# A minibinder against Mini-ribonuclease 3

The target was Mini-ribonuclease 3 from Eubacteriales: MPKHNEPEQDNDMPDIWSVQINKRWQDINILLLAYIGDAVYELWVRKHLLEQDIAKVQLMHKRAIFYVQAKTQAGILRHLMNELDETETEVVLRGRNAKGHYPRSIDVVTYRHSTAFEALIGYWHITGQNTRMSAVLNSIDGILETMATENNKKTERDTLPEETGKRGESEHEDHEF

The starting design was a 79-residue minibinder: DDIPRAIGKMVIGKAAKKMLEFLRDQGYDVSKVKTEKEETDDAIYMRLEVAGFVIRITVDLKTVTLEIRIMTAEEEAAQ

Structure prediction before any mutation:
Amino acid sequence: MPKHNEPEQDNDMPDIWSVQINKRWQDINILLLAYIGDAVYELWVRKHLLEQDIAKVQLMHKRAIFYVQAKTQAGILRHLMNELDETETEVVLRGRNAKGHYPRSIDVVTYRHSTAFEALIGYWHITGQNTRMSAVLNSIDGILETMATENNKKTERDTLPEETGKRGESEHEDHEF
Amino acid sequence: DDIPRAIGKMVIGKAAKKMLEFLRDQGYDVSKVKTEKEETDDAIYMRLEVAGFVIRITVDLKTVTLEIRIMTAEEEAAQ
């Protein structure tokens, strides 16, 4: 039986991770995983965009906001669901079911799905599954292209089953750096 | 500052805010926070001490990666 909860560690993981890894991920509050994943994902997004469009810093900032906003994260998760293993699916389900504070500008379903996406990233991070995480993150631009195609169909009343429409404000005024 | 450092500083600040939000949501008092920051050529470090917890956030500027560790103040002192 393969070891699914003891992934092969990448050489990029600092020795500091051994302190956090001595806890089972199941014993860690799922919202904590989501907050960790939020930070990990934010830095990945900005690094990813910097590698693509370094000469367009203003565009990079606008695109980063798009990648990290709750509606986008929820959509990415929806497209990933069929590719998740049993443990990753459990992480997602726990993330969707967690109670937490959410912005009033966003509906509960979208917020819970974005929390689940971030918890999934947090899970990969604390378990040292950097290769798995990188493979999924590197697929995101393809997922976003698919989502853009779905939006262009716009014939519809066929809104996503568990996602209500974007209410327009994950907008932040942190344009200053 | 180069662009990776500017991004790292922004992400560390946002992560710190989110960690305090998590503790508040869990019922801890987050009104008194001791914050320590350090920058080197290769990394940005932030340490928050609040409600008996220590949160350490590090950005490695060579790899542009982030690490977050959370422990009790007693666990940190034992290291």
């Amino acid at each position: 039986m393969p070891k699914h909860n003891e992934p092969e560690q990448d050489n990029d993981m600092p020795d500091i991770w051994s302190v956090q890894i001595n806890k089972r991920w199941q014993d860690i509050n799922i919202l904590l995983l989501a907050y960790i994943g939020d930070a990990v994902y934010e830095l990945w997004v900005r690094k990813h965009l910097l590698e693509q469009d370094i000469a367009k810093v203003q565009l990079m900032h606008k695109r980063a906001i798009f990648y990290v906003q709750a509606k986008t994260q929820a959509g990415i998760l929806r497209h990933l669901m069929n590719e998740l293993d049993e443990t990753e699916t459990e992480v997602v389900l726990r993330g969707r079911n967690a109670k937490g504070h959410y912005p009033r500008s966003i509906d509960v379903v979208t917020y819970r799905h974005s929390t689940a996406f971030e918890a999934l990233i947090g899970y990969w991070h604390i378990t040292g599954q950097n290769t798995r995480m990188s493979a999924v993150l590197n697929s995101i631009d393809g997922i976003l292209e698919t989502m853009a195609t779905e939006n262009n169909k716009k014939t519809e009343r066929d809104t996503l089953p568990e996602e209500t429409g974007k209410r327009g404000e994950s907008e932040h005024e942190d344009h200053e750096f | 500052d180069d662009i990776p450092r500017a991004i790292g500083k922004m992400v560390i600040g946002k992560a710190a805010k989110k960690m305090l939000e998590f503790l508040r949501d869990q019922g801890y008092d987050v009104s008194k926070v001791k914050t320590e920051k350090e920058e080197t050529d290769d990394a940005i470090y932030m340490r928050l001490e609040v409600a008996g917890f220590v949160i350490r956030i590090t950005v490695d500027l060579k790899t542009v990666t982030l690490e977050i560790r959370i422990m009790t103040a007693e666990e940190e002192a034992a290291q």

The site centred on a helical stretch of the target, where L32, Y35, I36, A39, L43 and L50 offered a largely hydrophobic surface beside the charged E42, R46 and K47. Binder helix 1 lay along this stretch, and binder strand 4 also reached target W17, Q20 and H125.

All structures and outcomes were computed, and none was confirmed by experiment. Each design was made from, and compared with, the best one so far, called the reference. Mutations always refer to the binder.

## Strand 4

Modeling suggested that, upon L66->V, the binder lost affinity for the target. Binder L66 had rested against target A39 and made a backbone hydrogen bond to target H125. With valine, the binder took a different pose, in which this position met target L31 instead. The shorter, beta-branched side chain may have supported the original arrangement less well. Leucine stayed.

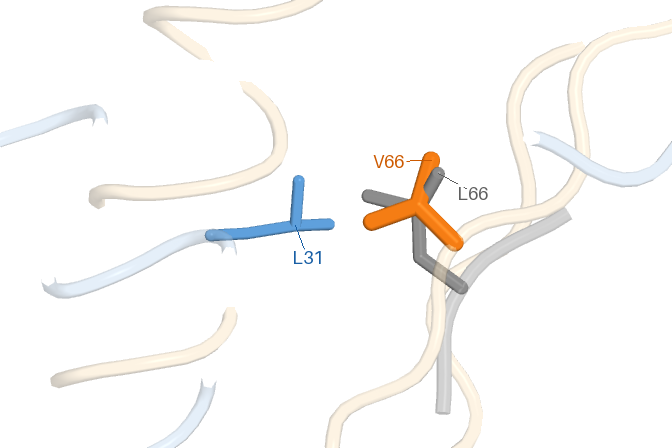
L66->V near target L31, with the old binder laid onto the new pose, the old side chain in gray, the new one in orange and target residues in blue. Throughout, dashed lines are the polar contacts of just the one model drawn; the text counts only contacts that most of the models share.

The E67->A design was predicted to bind more tightly than the reference. The glutamate had lain against target W17, whereas the alanine only grazed target H125 in a shifted pose. So faint a contact hardly explained the gain, though removing a charge from beside the tryptophan may have lowered the cost of shedding water. This design became the reference.

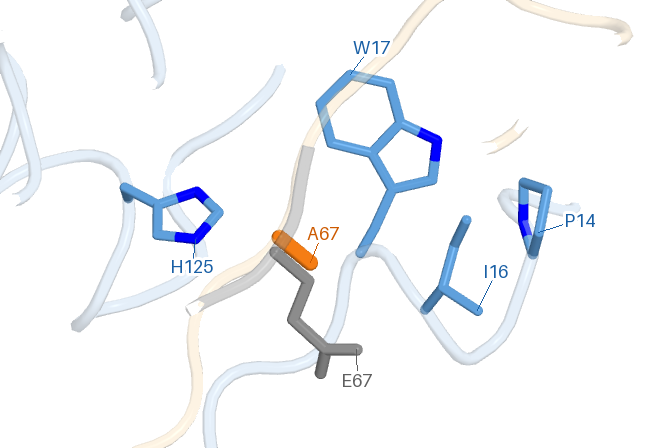
E67->A with target P14, I16, W17 and H125.

## Helix 1 and the strands

With M10->H and I57->L together, predicted affinity appeared lower than that of the reference. Binder M10 had leaned on target R46, while histidine only brushed target E42, R46 and H61. Binder position 57 had no lasting target contact in either form. Losing the flexible, nonpolar methionine was a plausible cause, but an effect of L57 on the binder's own packing could not be excluded. Neither mutation was kept.

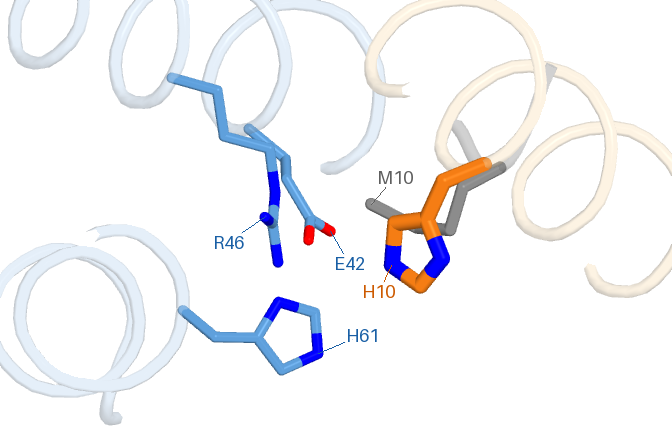
M10->H with target E42, R46 and H61.

For T58->A with I70->F, the prediction was improved binding. Binder T58 had made no consistent target contact, but A58 settled against target I16 and W17. Binder F70 touched target L32, as the isoleucine had. The pose shifted, bringing binder D60 and A67 against target W17 too. A smaller, nonpolar residue may have let the target loop lie closer to the strands, although the two mutations were never separated. Both entered the reference.

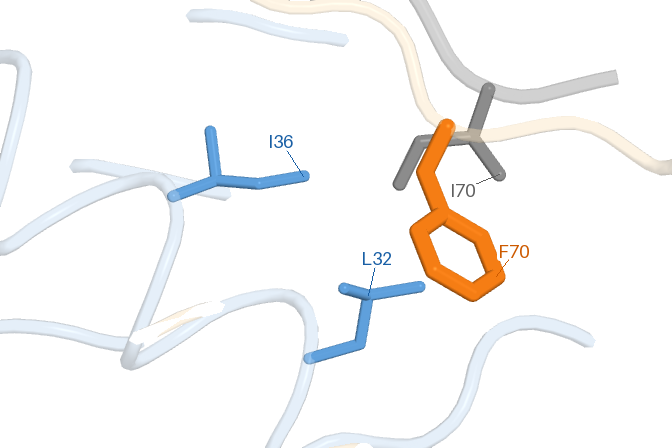
I70->F with target L32 and I36.

## The charged rim

Modeling indicated that T63->W cost the binder affinity. Both residues made a backbone hydrogen bond to target K47, so the large ring added no contact, while binder R69 lost its packing against target I16. Tryptophan may have suited this binder loop less well than a small polar residue, but the local contacts did not settle the cause. Threonine stayed.

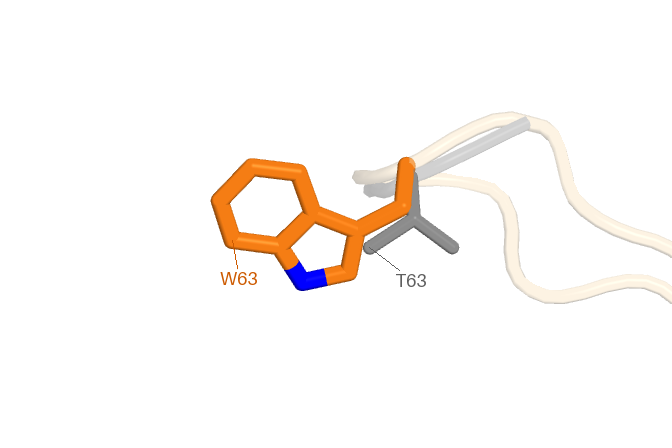
T63->W, with no target residue near enough to be drawn.

The K14->R design was expected to bind about as tightly as the reference. Lysine and arginine each formed a salt bridge with target E42, and arginine also packed against it. The shared positive charge seemed to matter more than the shape of the group carrying it. Lysine was retained.

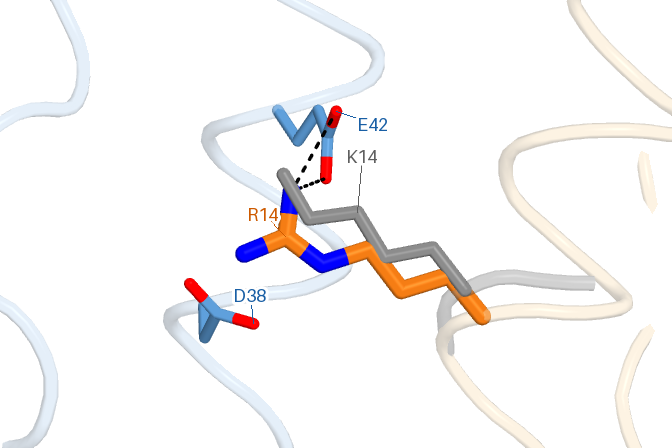
K14->R with target D38 and E42.

## The middle of helix 1

The modelled affinity of the A15->L design was higher than that of the reference. Alanine had scarcely reached target A39, whereas leucine packed against both target Y35 and A39, probably filling spare hydrophobic space between the helices.

Elsewhere, binder V11 gained contact with target A39, binder K14 formed a salt bridge with target D38, and binder R56 met target P14. In exchange, binder M19 left target Y35 and binder F22 left target L31. The mutation was carried forward.

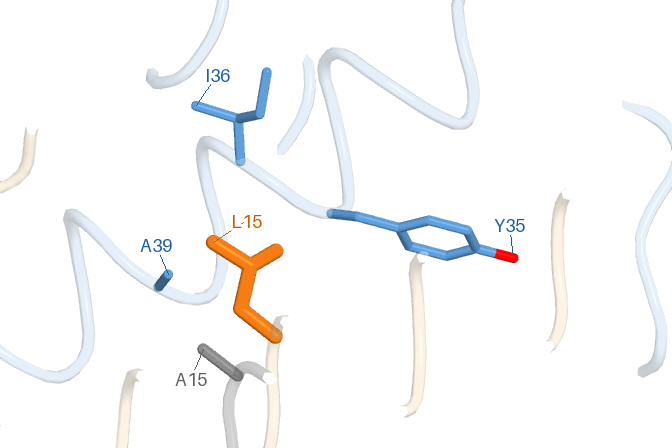
A15->L with target Y35, I36 and A39.

## Strand 2

For Y45->V, computed binding was essentially unchanged. The tyrosine had covered target M13 and I16, while valine only skimmed target I16. Binder R56 lost target P14, but binder A43 gained target W17, and binder I68 and F70 formed backbone-to-backbone hydrogen bonds with target Q20. These gains may have offset the losses. The reference kept its tyrosine.

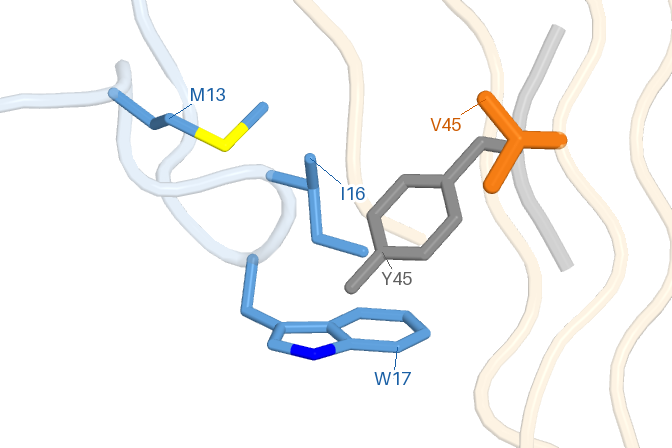
Y45->V with target M13, I16 and W17.

Modeling suggested that the binder retained its affinity upon Y45->L. Leucine held no stable contact with the target, and binder R56 again lost target P14. Together with the valine result, this implied that the tyrosine's packing against target M13 and I16 was dispensable. The mutation was not adopted.

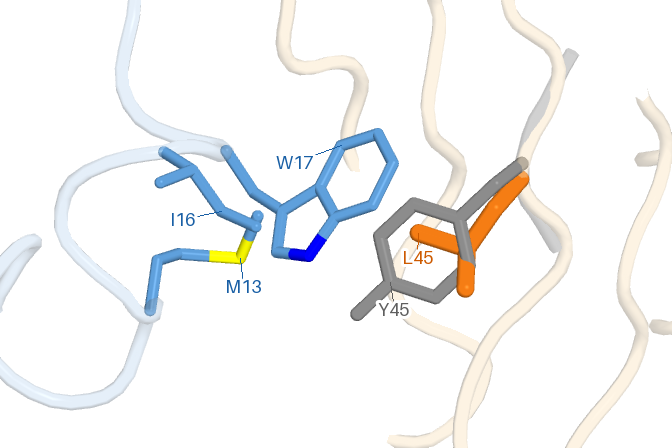
Y45->L with target M13, I16 and W17.

## Helix 1 and the C-terminal tail

The design combining V11->S and Q79->K was predicted to bind far less tightly than the reference. Binder V11 had nestled among target A39, E42 and L43, of which serine kept only L43. Binder K79 reached target P14, where the glutamine had made no regular contact. Packing also disappeared between binder M10 and target E42, binder L15 and target Y35, and binder R56 and target P14. A small polar group in a largely hydrophobic patch was the likelier cause, but this pair could not establish that. Both mutations were dropped.

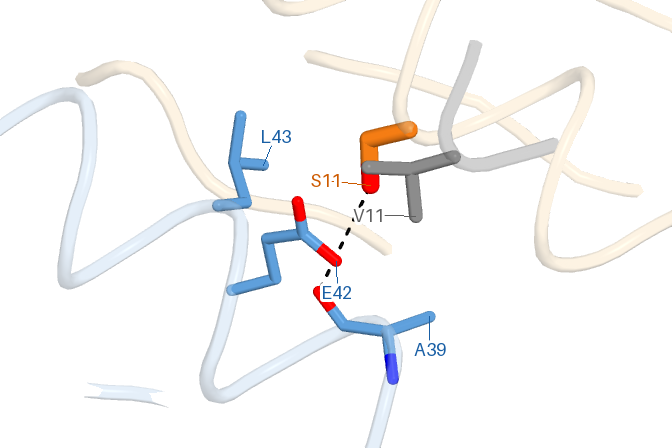
V11->S with target A39, E42 and L43.

With Q79->M, predicted affinity seemed about the same as that of the reference. Methionine lightly touched target P14, which binder R56 no longer contacted. Like the glutamine before it, this terminal residue probably contributed little, and the reference stood.

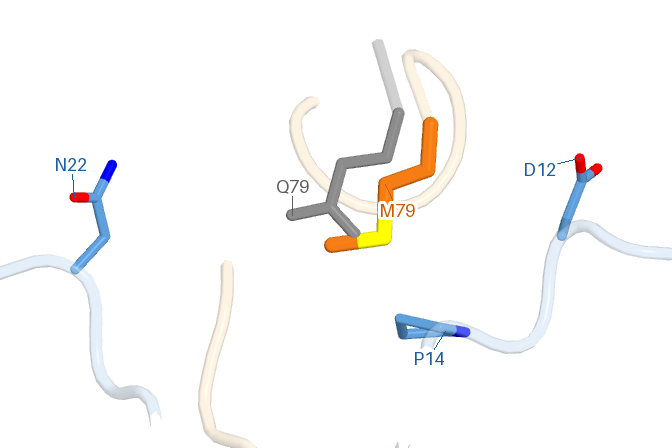
Q79->M with target D12, P14 and N22.

## Helix 1 and strand 4

For L15->V, the prediction was greatly weakened binding. Valine kept the contact with target A39 but lost target Y35. The pose shifted, binder M19 returned to target Y35, and binder R56 parted from target P14. Like alanine, valine was apparently too short to reach the tyrosine, and its beta-branching is also less favorable in a helix. Leucine remained.

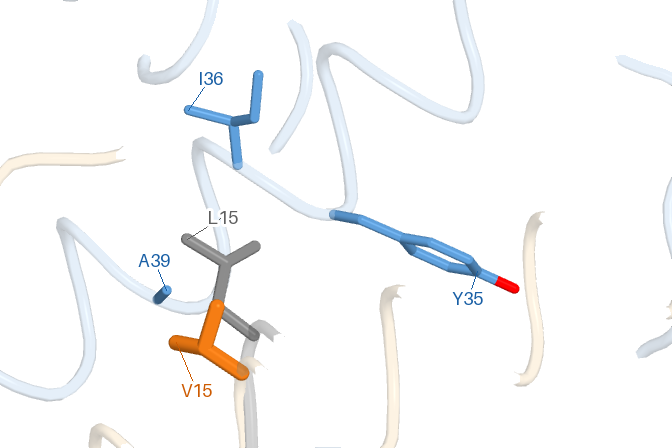
L15->V with target Y35, I36 and A39.

In the model, R69->L left affinity roughly where it was. Arginine had lain against target I16 and V19, and leucine kept only I16 as the pose shifted. The positive charge therefore seemed unnecessary here, but the mutation offered no clear gain and was not kept.

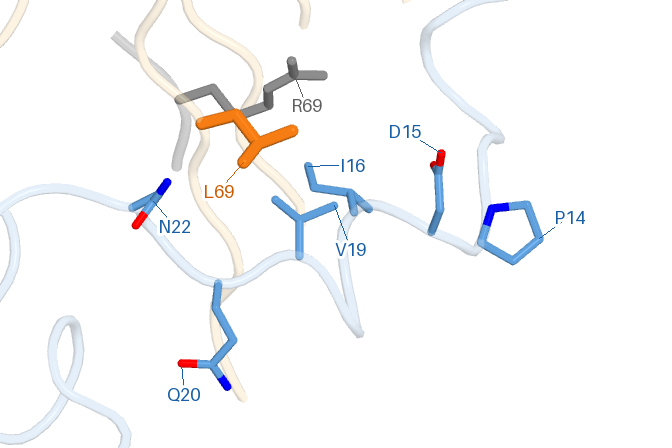
R69->L with nearby target residues, including I16, V19 and Q20.

The design carrying I7->F and L15->W was expected to bind much less tightly than the reference. Binder I7 had contacted target R46, and binder L15 had spanned target Y35 and A39. The mutant could not be placed reliably on the target, so its contacts could not be read. Crowding by either aromatic side chain was possible, but neither could be blamed alone. Both were discarded.

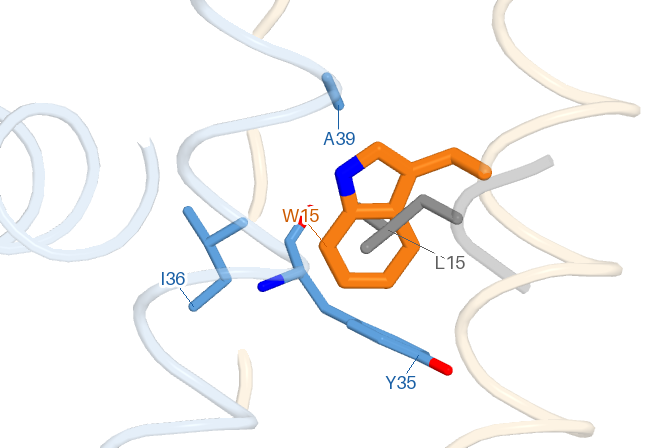
L15->W with target Y35, I36 and A39.

The computed affinity of the V11->T design was lower than that of the reference. Threonine still met target A39 and L43 but no longer target E42, and binder K14 lost its salt bridge with target D38. Threonine resembles valine with a hydroxyl in place of a methyl, so the result suggested a preference for a nonpolar side chain, consistent with the serine-containing design. Valine stayed.

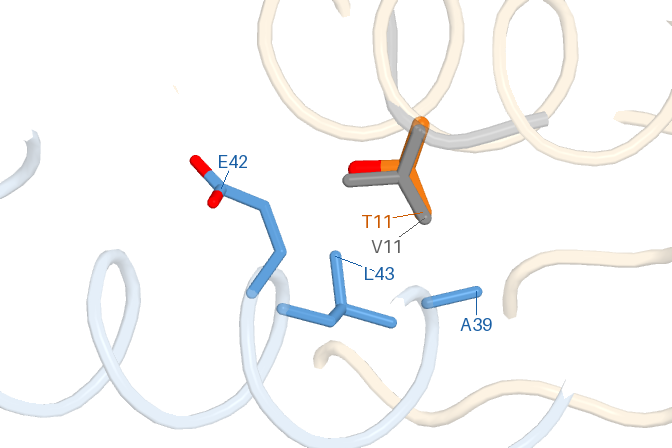
V11->T with target A39, E42 and L43.

For I68->Y, predicted binding was about level with the reference. Both side chains rested on target I36. Binder R69 gained a hydrogen bond to the backbone of target I16, while binder Y45 lost target M13 and binder R56 lost target P14. The position apparently had room for a ring without benefiting from it, and isoleucine was retained.

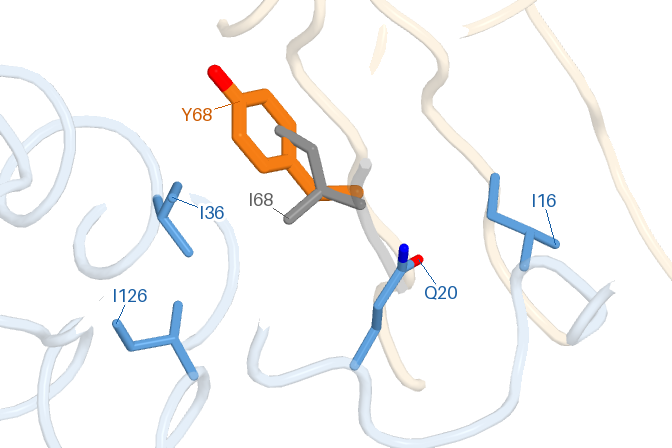
I68->Y with target I16, Q20, I36 and I126.

## The whole interface

The best design overall carried A15->L, T58->A, E67->A and I70->F, and was predicted to bind far better than the start.

Its sequence was: DDIPRAIGKMVIGKLAKKMLEFLRDQGYDVSKVKTEKEETDDAIYMRLEVAGFVIRIAVDLKTVTLAIRFMTAEEEAAQ

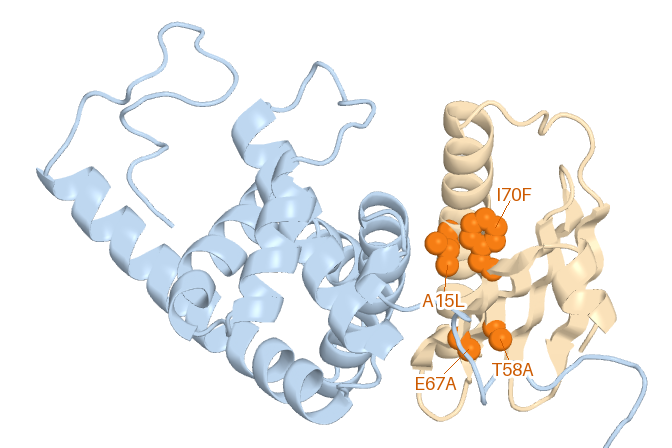
The final complex, with the target in pale blue, the binder in pale orange and the side chains that differ from the start as orange spheres.

On binder helix 1, the predictions favored nonpolar side chains of fitting size: valine at 11 against target A39, E42 and L43, and leucine at 15 across target Y35 and A39. Beside them, either lysine or arginine at binder position 14 paired with target E42.

On the strands, they favored leucine at binder position 66, which finally lay against target V40 and L43, and alanine at binder position 67, facing target I16 and W17. Binder A58, on that same target loop, and binder F70, against target L32, were supported only as a pair. Binder positions 45, 68, 69 and 79 tolerated the single mutations tried.

The binder changes to avoid, by these predictions, were a polar residue at 11, a side chain shorter than leucine at 15 or 66, glutamate at 67 and tryptophan at 63. The pairs M10->H with I57->L and I7->F with L15->W were also disfavored, with each mutation's share unresolved.